# Side-chain changes in a nanobody against a DUF2249 protein

The target was a DUF2249 domain-containing protein from Hyphomicrobiales.

Target sequence: MTEAVTTERVLDVREIPPYQRHEIIPRLFDRLEPGQSMQIVVDHDPRPLRQFFASVHGEDCEWSYLEQGPDVWRVRLRRAA

Starting nanobody, numbered sequentially rather than by an antibody scheme: EVQLQASGGGLVQAGGSLRLSCAASRSISGIFEEGWYRQAPGKQRELVASILGIGVKEYPDSVKGRFAISRDNAENTVYLQMNSLKPEDTAVYYCNTHTLSNKDFWGQGTQVTVSS

Modelled complex:
Amino acid sequence: MTEAVTTERVLDVREIPPYQRHEIIPRLFDRLEPGQSMQIVVDHDPRPLRQFFASVHGEDCEWSYLEQGPDVWRVRLRRAA
Amino acid sequence: EVQLQASGGGLVQAGGSLRLSCAASRSISGIFEEGWYRQAPGKQRELVASILGIGVKEYPDSVKGRFAISRDNAENTVYLQMNSLKPEDTAVYYCNTHTLSNKDFWGQGTQVTVSS
């Protein structure tokens, strides 16, 4: 039975320590199929995470800000391929 | 061999409640995420609740506020409490455990039918 998930996931990571975010978020992203996306909600601009995805996935990860602070930041990560 | 047993489904009137259980045959080490998915005839399977190994929970908007996932480590069991059920919640519900070693364990499913 092959997993197919159609609902965009929204992960609020504000209560997760930063080092765990860098383990959790990439694992969830790697489970996306091309064309699928996920959102993360954080309390600051997650620049180190953005650099990680740029370095590891390049254009295969589309990074879009949906909300840009000051208190709440929301980012969509879309798997292009 | 870890086996997941999903149970607790049934027929319920709209507005009613059910609690699903997903019991593992033994303790699973290295859990990344446990979740409940549902699949109605002719539709793709969708996530309805998840709990990360660290305890963070997630729900899609369609069930948020009505469904609650929880874990009992002593019993190796994950629960899905479903309240305010609607006919559109009718589906086969499956539980899943995904490990840090990228193994997936799936239950066989339990039918939930919500009558109007």

All structures and effects on binding described here were predicted by computer, and none was measured in a laboratory.

## Mutant 1: S50Y/I54V

The starting nanobody was the first template, the best design so far against which a mutant was judged. In its CDR2, S50 hydrogen-bonded to target R9, and I54 lay against target I16, Q20 and I24.

S50Y/I54V ranked about level with the template and was not kept. Y50 rested against target R9, while the shorter V54 reached only I24. Binder E58 and D104 lost their salt bridges, but E58 gained contacts with target L11 and the D12 backbone, so gains and losses may have cancelled.

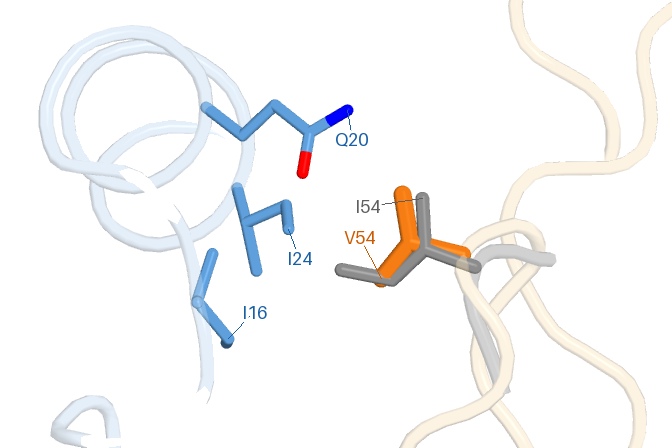
I54V is shown with the old side chain in gray, the new one in orange, and target I16, Q20 and I24 in blue. Dashes in these pictures mark polar contacts in a single prediction; the text counts only contacts that most of the models share.

## Mutant 2: E33I/L52I

Isoleucine replaced both E33 in CDR1, which formed salt bridges with target R9 and R31, and L52 in CDR2, which touched target I24.

The predicted effect was negative, and the nanobody could not be placed reliably on the target. Losing the charge that paired with the arginines was a plausible cause, although L52I may have contributed.

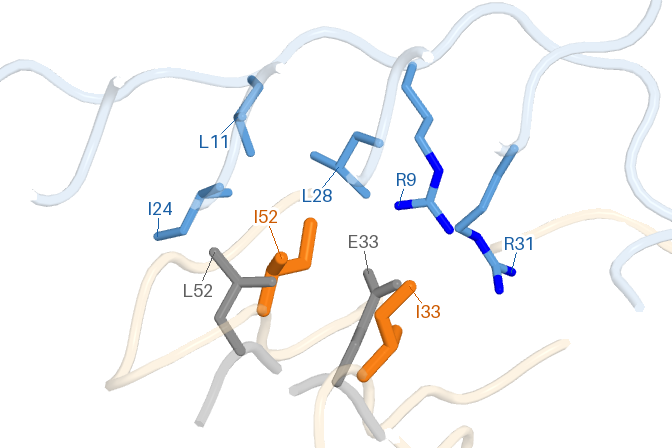
E33I/L52I is shown with target R9, L11, I24, L28 and R31.

## Mutant 3: L52V/H98V

This mutant put valine in place of binder L52, next to target I24, and of H98 in CDR3, which leaned on target R31.

It ranked lower than the template, with no dependable binding position. Valine may have been too short at either site, but the two changes could not be separated.

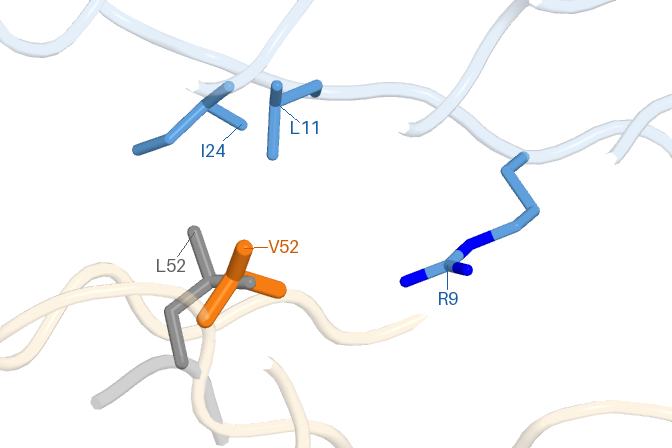
L52V appears beside target R9, L11 and I24.

## Mutant 4: F32M/T99Q

F32 in CDR1, nestled among target I24, R27 and L28, became methionine. T99 in CDR3, which only grazed R27, became glutamine.

The pair ranked far lower, and the arrangement of the complex was uncertain. A flexible methionine might cover this target helix less well than a flat ring, though T99Q could also have been responsible.

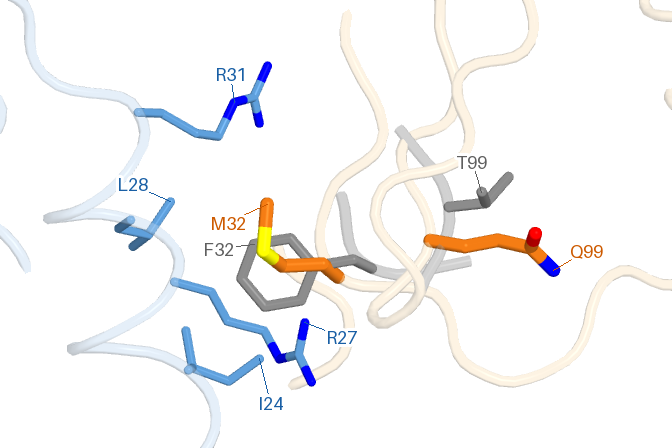
F32M/T99Q is drawn with target I24, R27, L28 and R31.

## Mutant 5: L52Y

Binder L52, in contact with target I24, was changed on its own to tyrosine.

The mutant ranked higher and became the template. Y52 kept the contact with target I24, reached L28 and hydrogen-bonded to R9. Tyrosine probably suited this site because its ring could cover hydrophobic side chains while its hydroxyl met the arginine. Elsewhere, framework R45 gained a backbone hydrogen bond with target V5, and binder I54 lost touch with target I16.

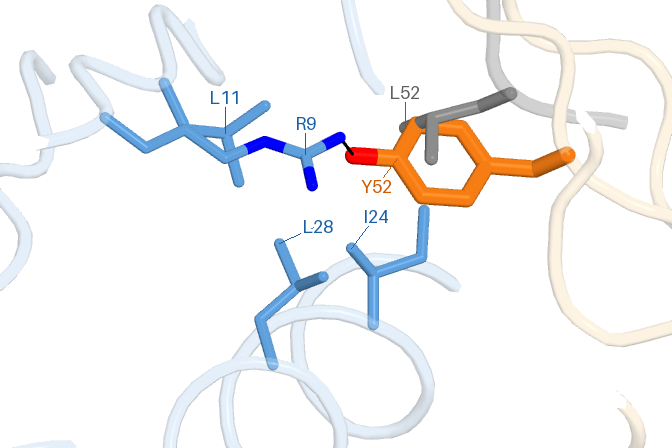
L52Y is shown among target R9, L11, I24 and L28.

## Mutant 6: H98L

In the new template, binder H98 both lay against target R31 and hydrogen-bonded to it. Leucine took its place.

This change had a negative predicted effect. L98 still touched R31, but its side chain could not form a hydrogen bond, and the salt bridge from binder E33 to R31 also disappeared. Histidine may have helped to hold the arginine where the glutamate could reach it.

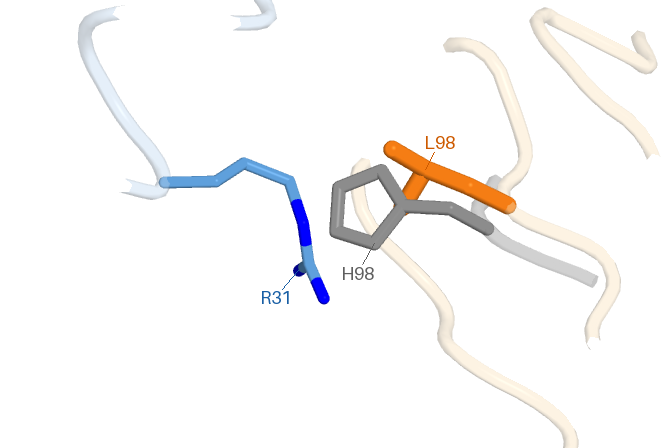
H98L appears next to target R31.

## Mutant 7: F32V/L100I

Valine replaced binder F32, which covered target I24, R27 and L28. Isoleucine replaced L100 in CDR3, which touched R27 and hydrogen-bonded to it through its own backbone.

The predicted effect was strongly negative, and no trustworthy complex emerged. Shrinking the ring could have left a hydrophobic gap, and the branching of I100 close to the backbone could have disturbed the loop.

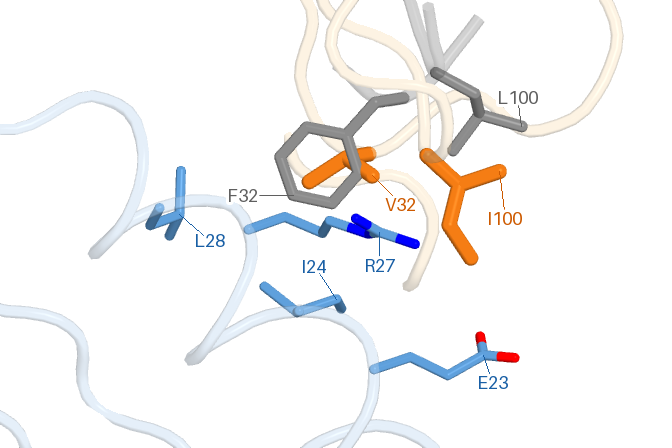
F32V/L100I is shown with target E23, I24, R27 and L28.

## Mutant 8: H98Q/D104Q

Two CDR3 residues became glutamine: H98, hydrogen-bonded to target R31, and D104, salt-bridged to the same arginine.

The mutant ranked lower. Q98 preserved both the contact and the hydrogen bond, whereas Q104 had no lasting partner on the target. The lost charge may have mattered, but mutant 1 had shed the same salt bridge without falling, so glutamine may also have been an imperfect substitute for histidine.

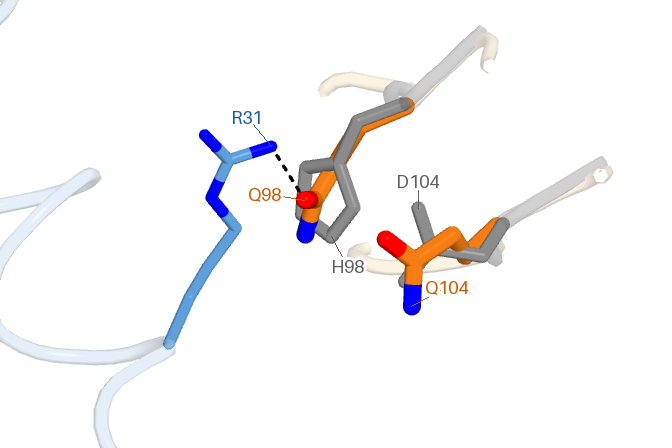
H98Q/D104Q is drawn with target R31.

## Mutant 9: S50T

Binder S50, a hydrogen-bond partner of target R9, gained a methyl group by becoming threonine.

The predicted effect was neutral, and serine was retained. T50 made no persistent target contact, and binder E58 lost its salt bridge to R9. Framework Y37 formed a hydrogen bond to that arginine instead, which perhaps compensated.

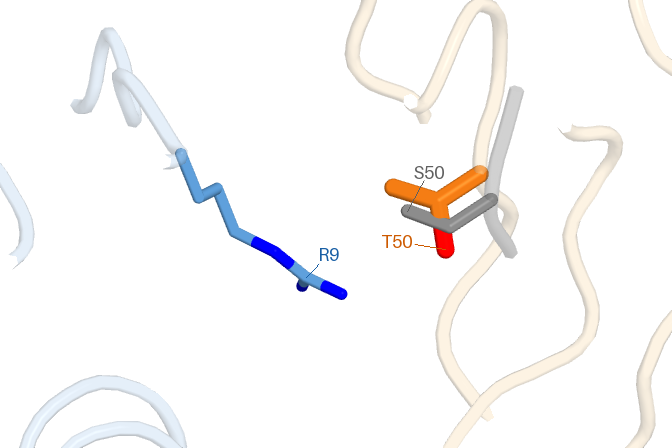
S50T appears beside target R9.

## Mutant 10: V56T

V56 in CDR2, resting on target I16, was exchanged for threonine, which is similar in shape but carries a hydroxyl.

The ranking hardly moved, so the template stayed as it was. T56 still touched I16 and added a hydrogen bond to target Q20. Such a bond may gain little when both partners could otherwise bond to water.

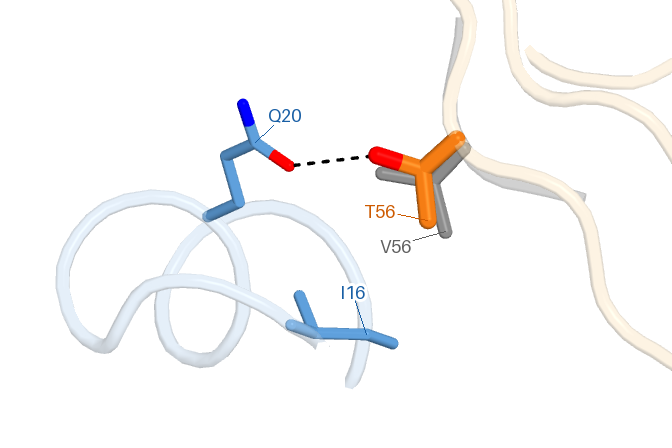
V56T is shown with target I16 and Q20.

## Mutant 11: F32E/E33W

In CDR1, glutamate replaced F32, the ring against target I24, R27 and L28. Tryptophan replaced E33, the acidic partner of target R9 and R31.

This mutant fell far below the template, and its placement was unresolved. Reversing the order of aromatic and acidic residues probably mismatched the surface, bringing a charge to hydrophobic side chains while taking one away from the arginines.

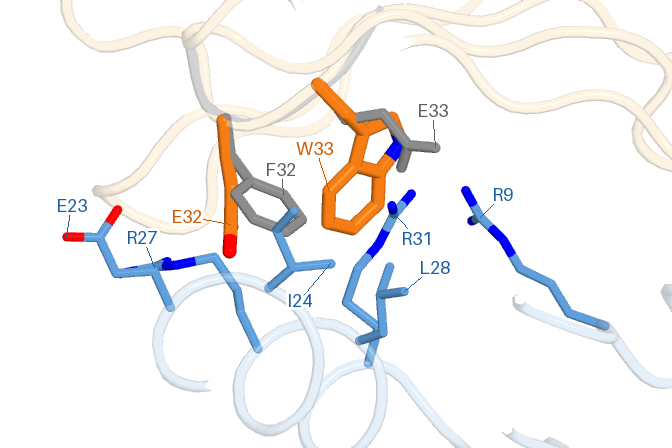
F32E/E33W is laid onto the template's pose, with target R9, I24, R27, L28 and R31.

## Mutant 12: N102G/D104E

In CDR3, N102, which only brushed target R27 in this template, became glycine. D104, salt-bridged to target R31, became the longer glutamate.

The predicted effect was positive, and both changes entered the template. Neither new residue held a consistent contact with the target, so the contacts did not explain the gain. Glycine might have let the loop adopt a more favorable shape, but neither change was tried alone.

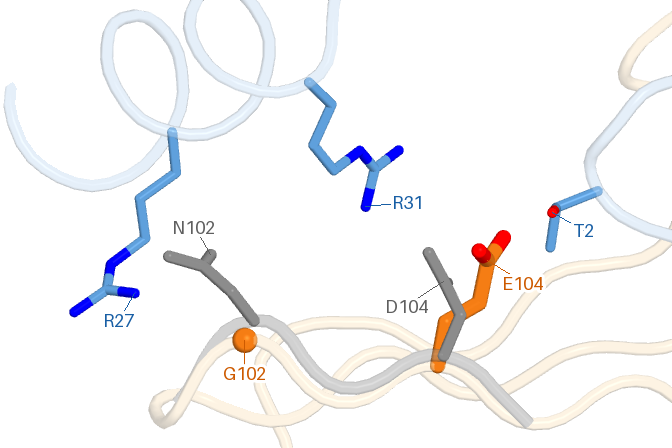
N102G/D104E is drawn with target T2, R27 and R31.

## Mutant 13: I54L

Binder I54, now touching target Q20 and I24, was replaced by its isomer leucine.

Mutant and template ranked about equally, and isoleucine stayed. L54 met only Q20, which suggested that this position's contact with I24 was dispensable, perhaps because binder F32 and Y52 also covered that residue.

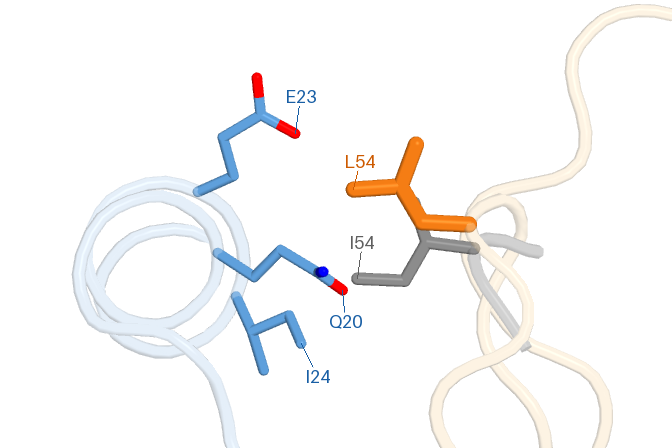
I54L appears with target Q20, E23 and I24.

## Mutant 14: F32E/L100W

Binder F32, lying over target I24, R27 and L28, became glutamate. Binder L100, which touched R27 and made a backbone hydrogen bond to it, became tryptophan.

Together the changes ranked lower. E32 formed a salt bridge with target R27 but gave up I24 and L28, and W100 touched R27 without the hydrogen bond. Binder Y52 lost its bond to target R9, and binder I54 came away from the helix. The new charge pairs, including framework K64 with target D12, apparently could not repay these losses.

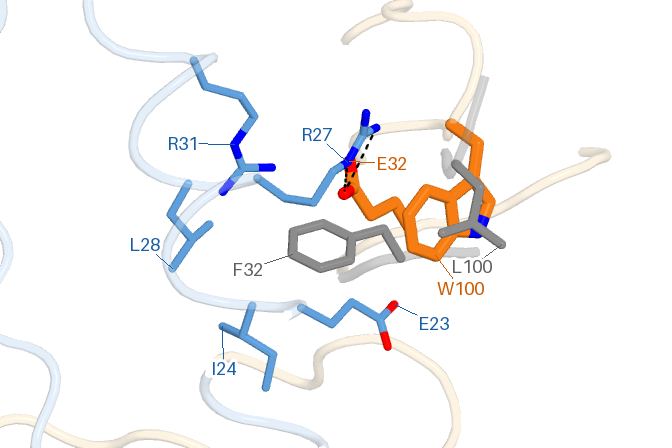
F32E/L100W is shown with target E23, I24, R27, L28 and R31.

## Mutant 15: I54P/V56T

In CDR2, proline replaced I54, which contacted target Q20 and I24, and threonine replaced V56, which contacted target I16 and I24.

A large negative predicted effect followed, with no well-defined binding position. Because V56T alone had been neutral on an earlier template, proline was the likelier cause. Its ring restricts the backbone and may have distorted the loop.

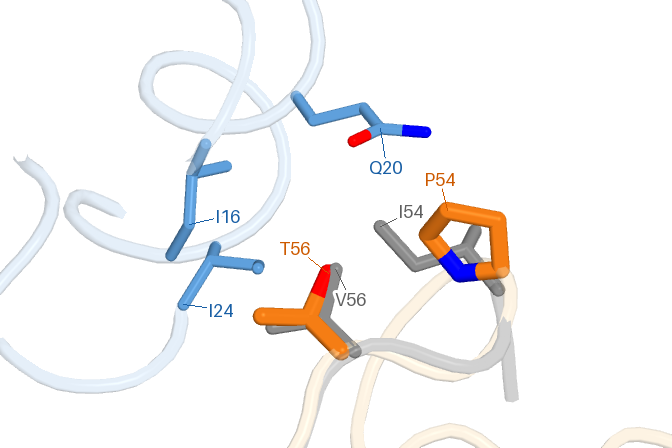
I54P/V56T is superimposed on the template's pose, beside target I16, Q20 and I24.

## Mutant 16: Y52E/H98Y

Binder Y52, which hydrogen-bonded to target R9 and covered I24 and L28, became glutamate. Binder H98, the hydrogen-bonded neighbor of target R31, became tyrosine.

The mutant ranked far lower, and its contacts could not be assigned with confidence. Glutamate presumably suited the hydrophobic patch poorly, while tyrosine may have been too bulky beside R31. Either could have accounted for the drop.

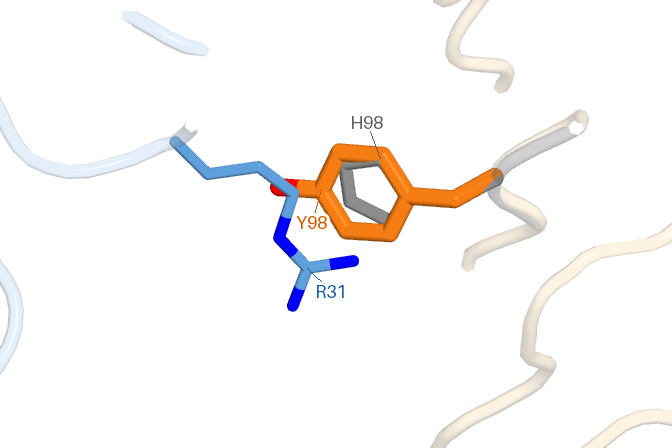
H98Y is laid onto the template's pose, next to target R31.

## Mutant 17: V56T/E58I

Threonine again replaced binder V56, next to target I16 and I24. Isoleucine replaced E58, also in CDR2, which formed a salt bridge with target R9 and touched L11.

This combination ranked higher and became the template. T56 kept valine's contacts and hydrogen-bonded to target Q20, while I58 lay against target L11 and I16. Binder S50 lost its bond to target R9. Framework K64 paired with target D12, although the like-charged binder D61 also came close to it.

Given the earlier neutral result for V56T, the gain plausibly came from hydrophobic contact by I58, but E58I was not tried alone and the changes may have cooperated.

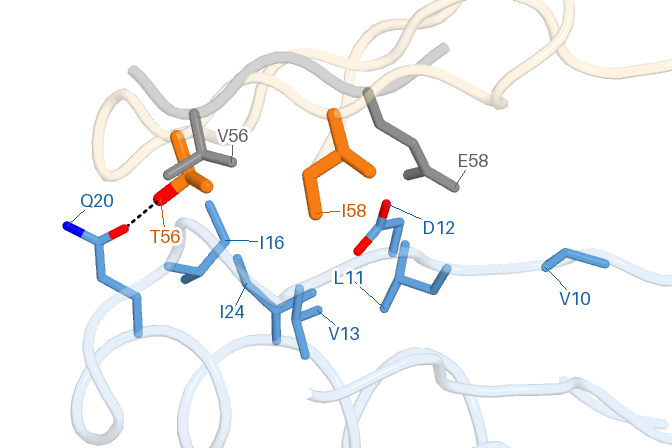
V56T/E58I is drawn with target L11, D12, I16, Q20 and I24.

## The final design: L52Y/V56T/E58I/N102G/D104E

The best design overall combined the changes of mutants 5, 12 and 17. It ranked far higher than the starting nanobody, and its interface was predicted with moderate confidence.

Final sequence: EVQLQASGGGLVQAGGSLRLSCAASRSISGIFEEGWYRQAPGKQRELVASIYGIGTKIYPDSVKGRFAISRDNAENTVYLQMNSLKPEDTAVYYCNTHTLSGKEFWGQGTQVTVSS

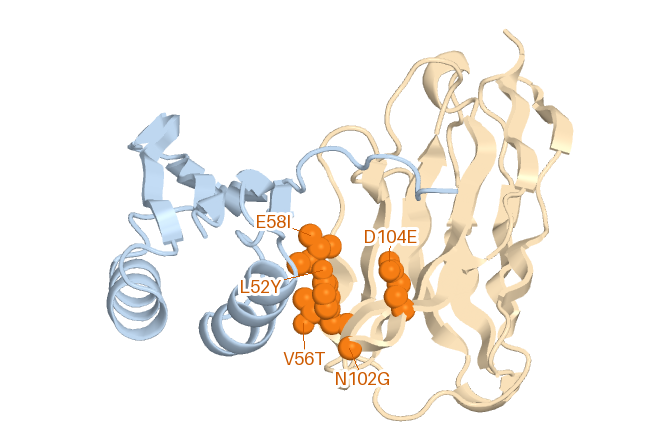
The whole final complex is shown with the target in pale blue, the binder in pale orange, and side chains that differ from the start as orange spheres.

## What this target wants from a binder

The predictions favored aromatic side chains over target I24 and L28: phenylalanine at binder position 32 and tyrosine at 52, where the hydroxyl could also reach target R9. The evidence for Y52 came from a single change, whereas F32 was only replaced in pairs, all of which ranked lower. Nearby, the favored design set a hydrophobic I58 against target L11 and I16, and a small T56 against I16 and Q20.

Around target R9 and R31, the predictions favored an acid at binder position 33 and histidine at 98. Binder L100 supplied an aliphatic contact with target R27, and framework Y37, Q44 and R45, which were never varied, met target V5 to T7. Glycine at binder position 102 and glutamate at 104 were favored together despite lacking stable contacts, and positions 50 and 54 tolerated conservative changes.

The changes to avoid, judged mostly from paired mutants, were removing the ring at 32 or the charge at 33, placing a β-branched or acidic residue at 52, introducing proline at 54, and replacing H98. An added hydrogen bond or salt bridge did not by itself ensure better predicted binding, especially when hydrophobic contact was lost in exchange.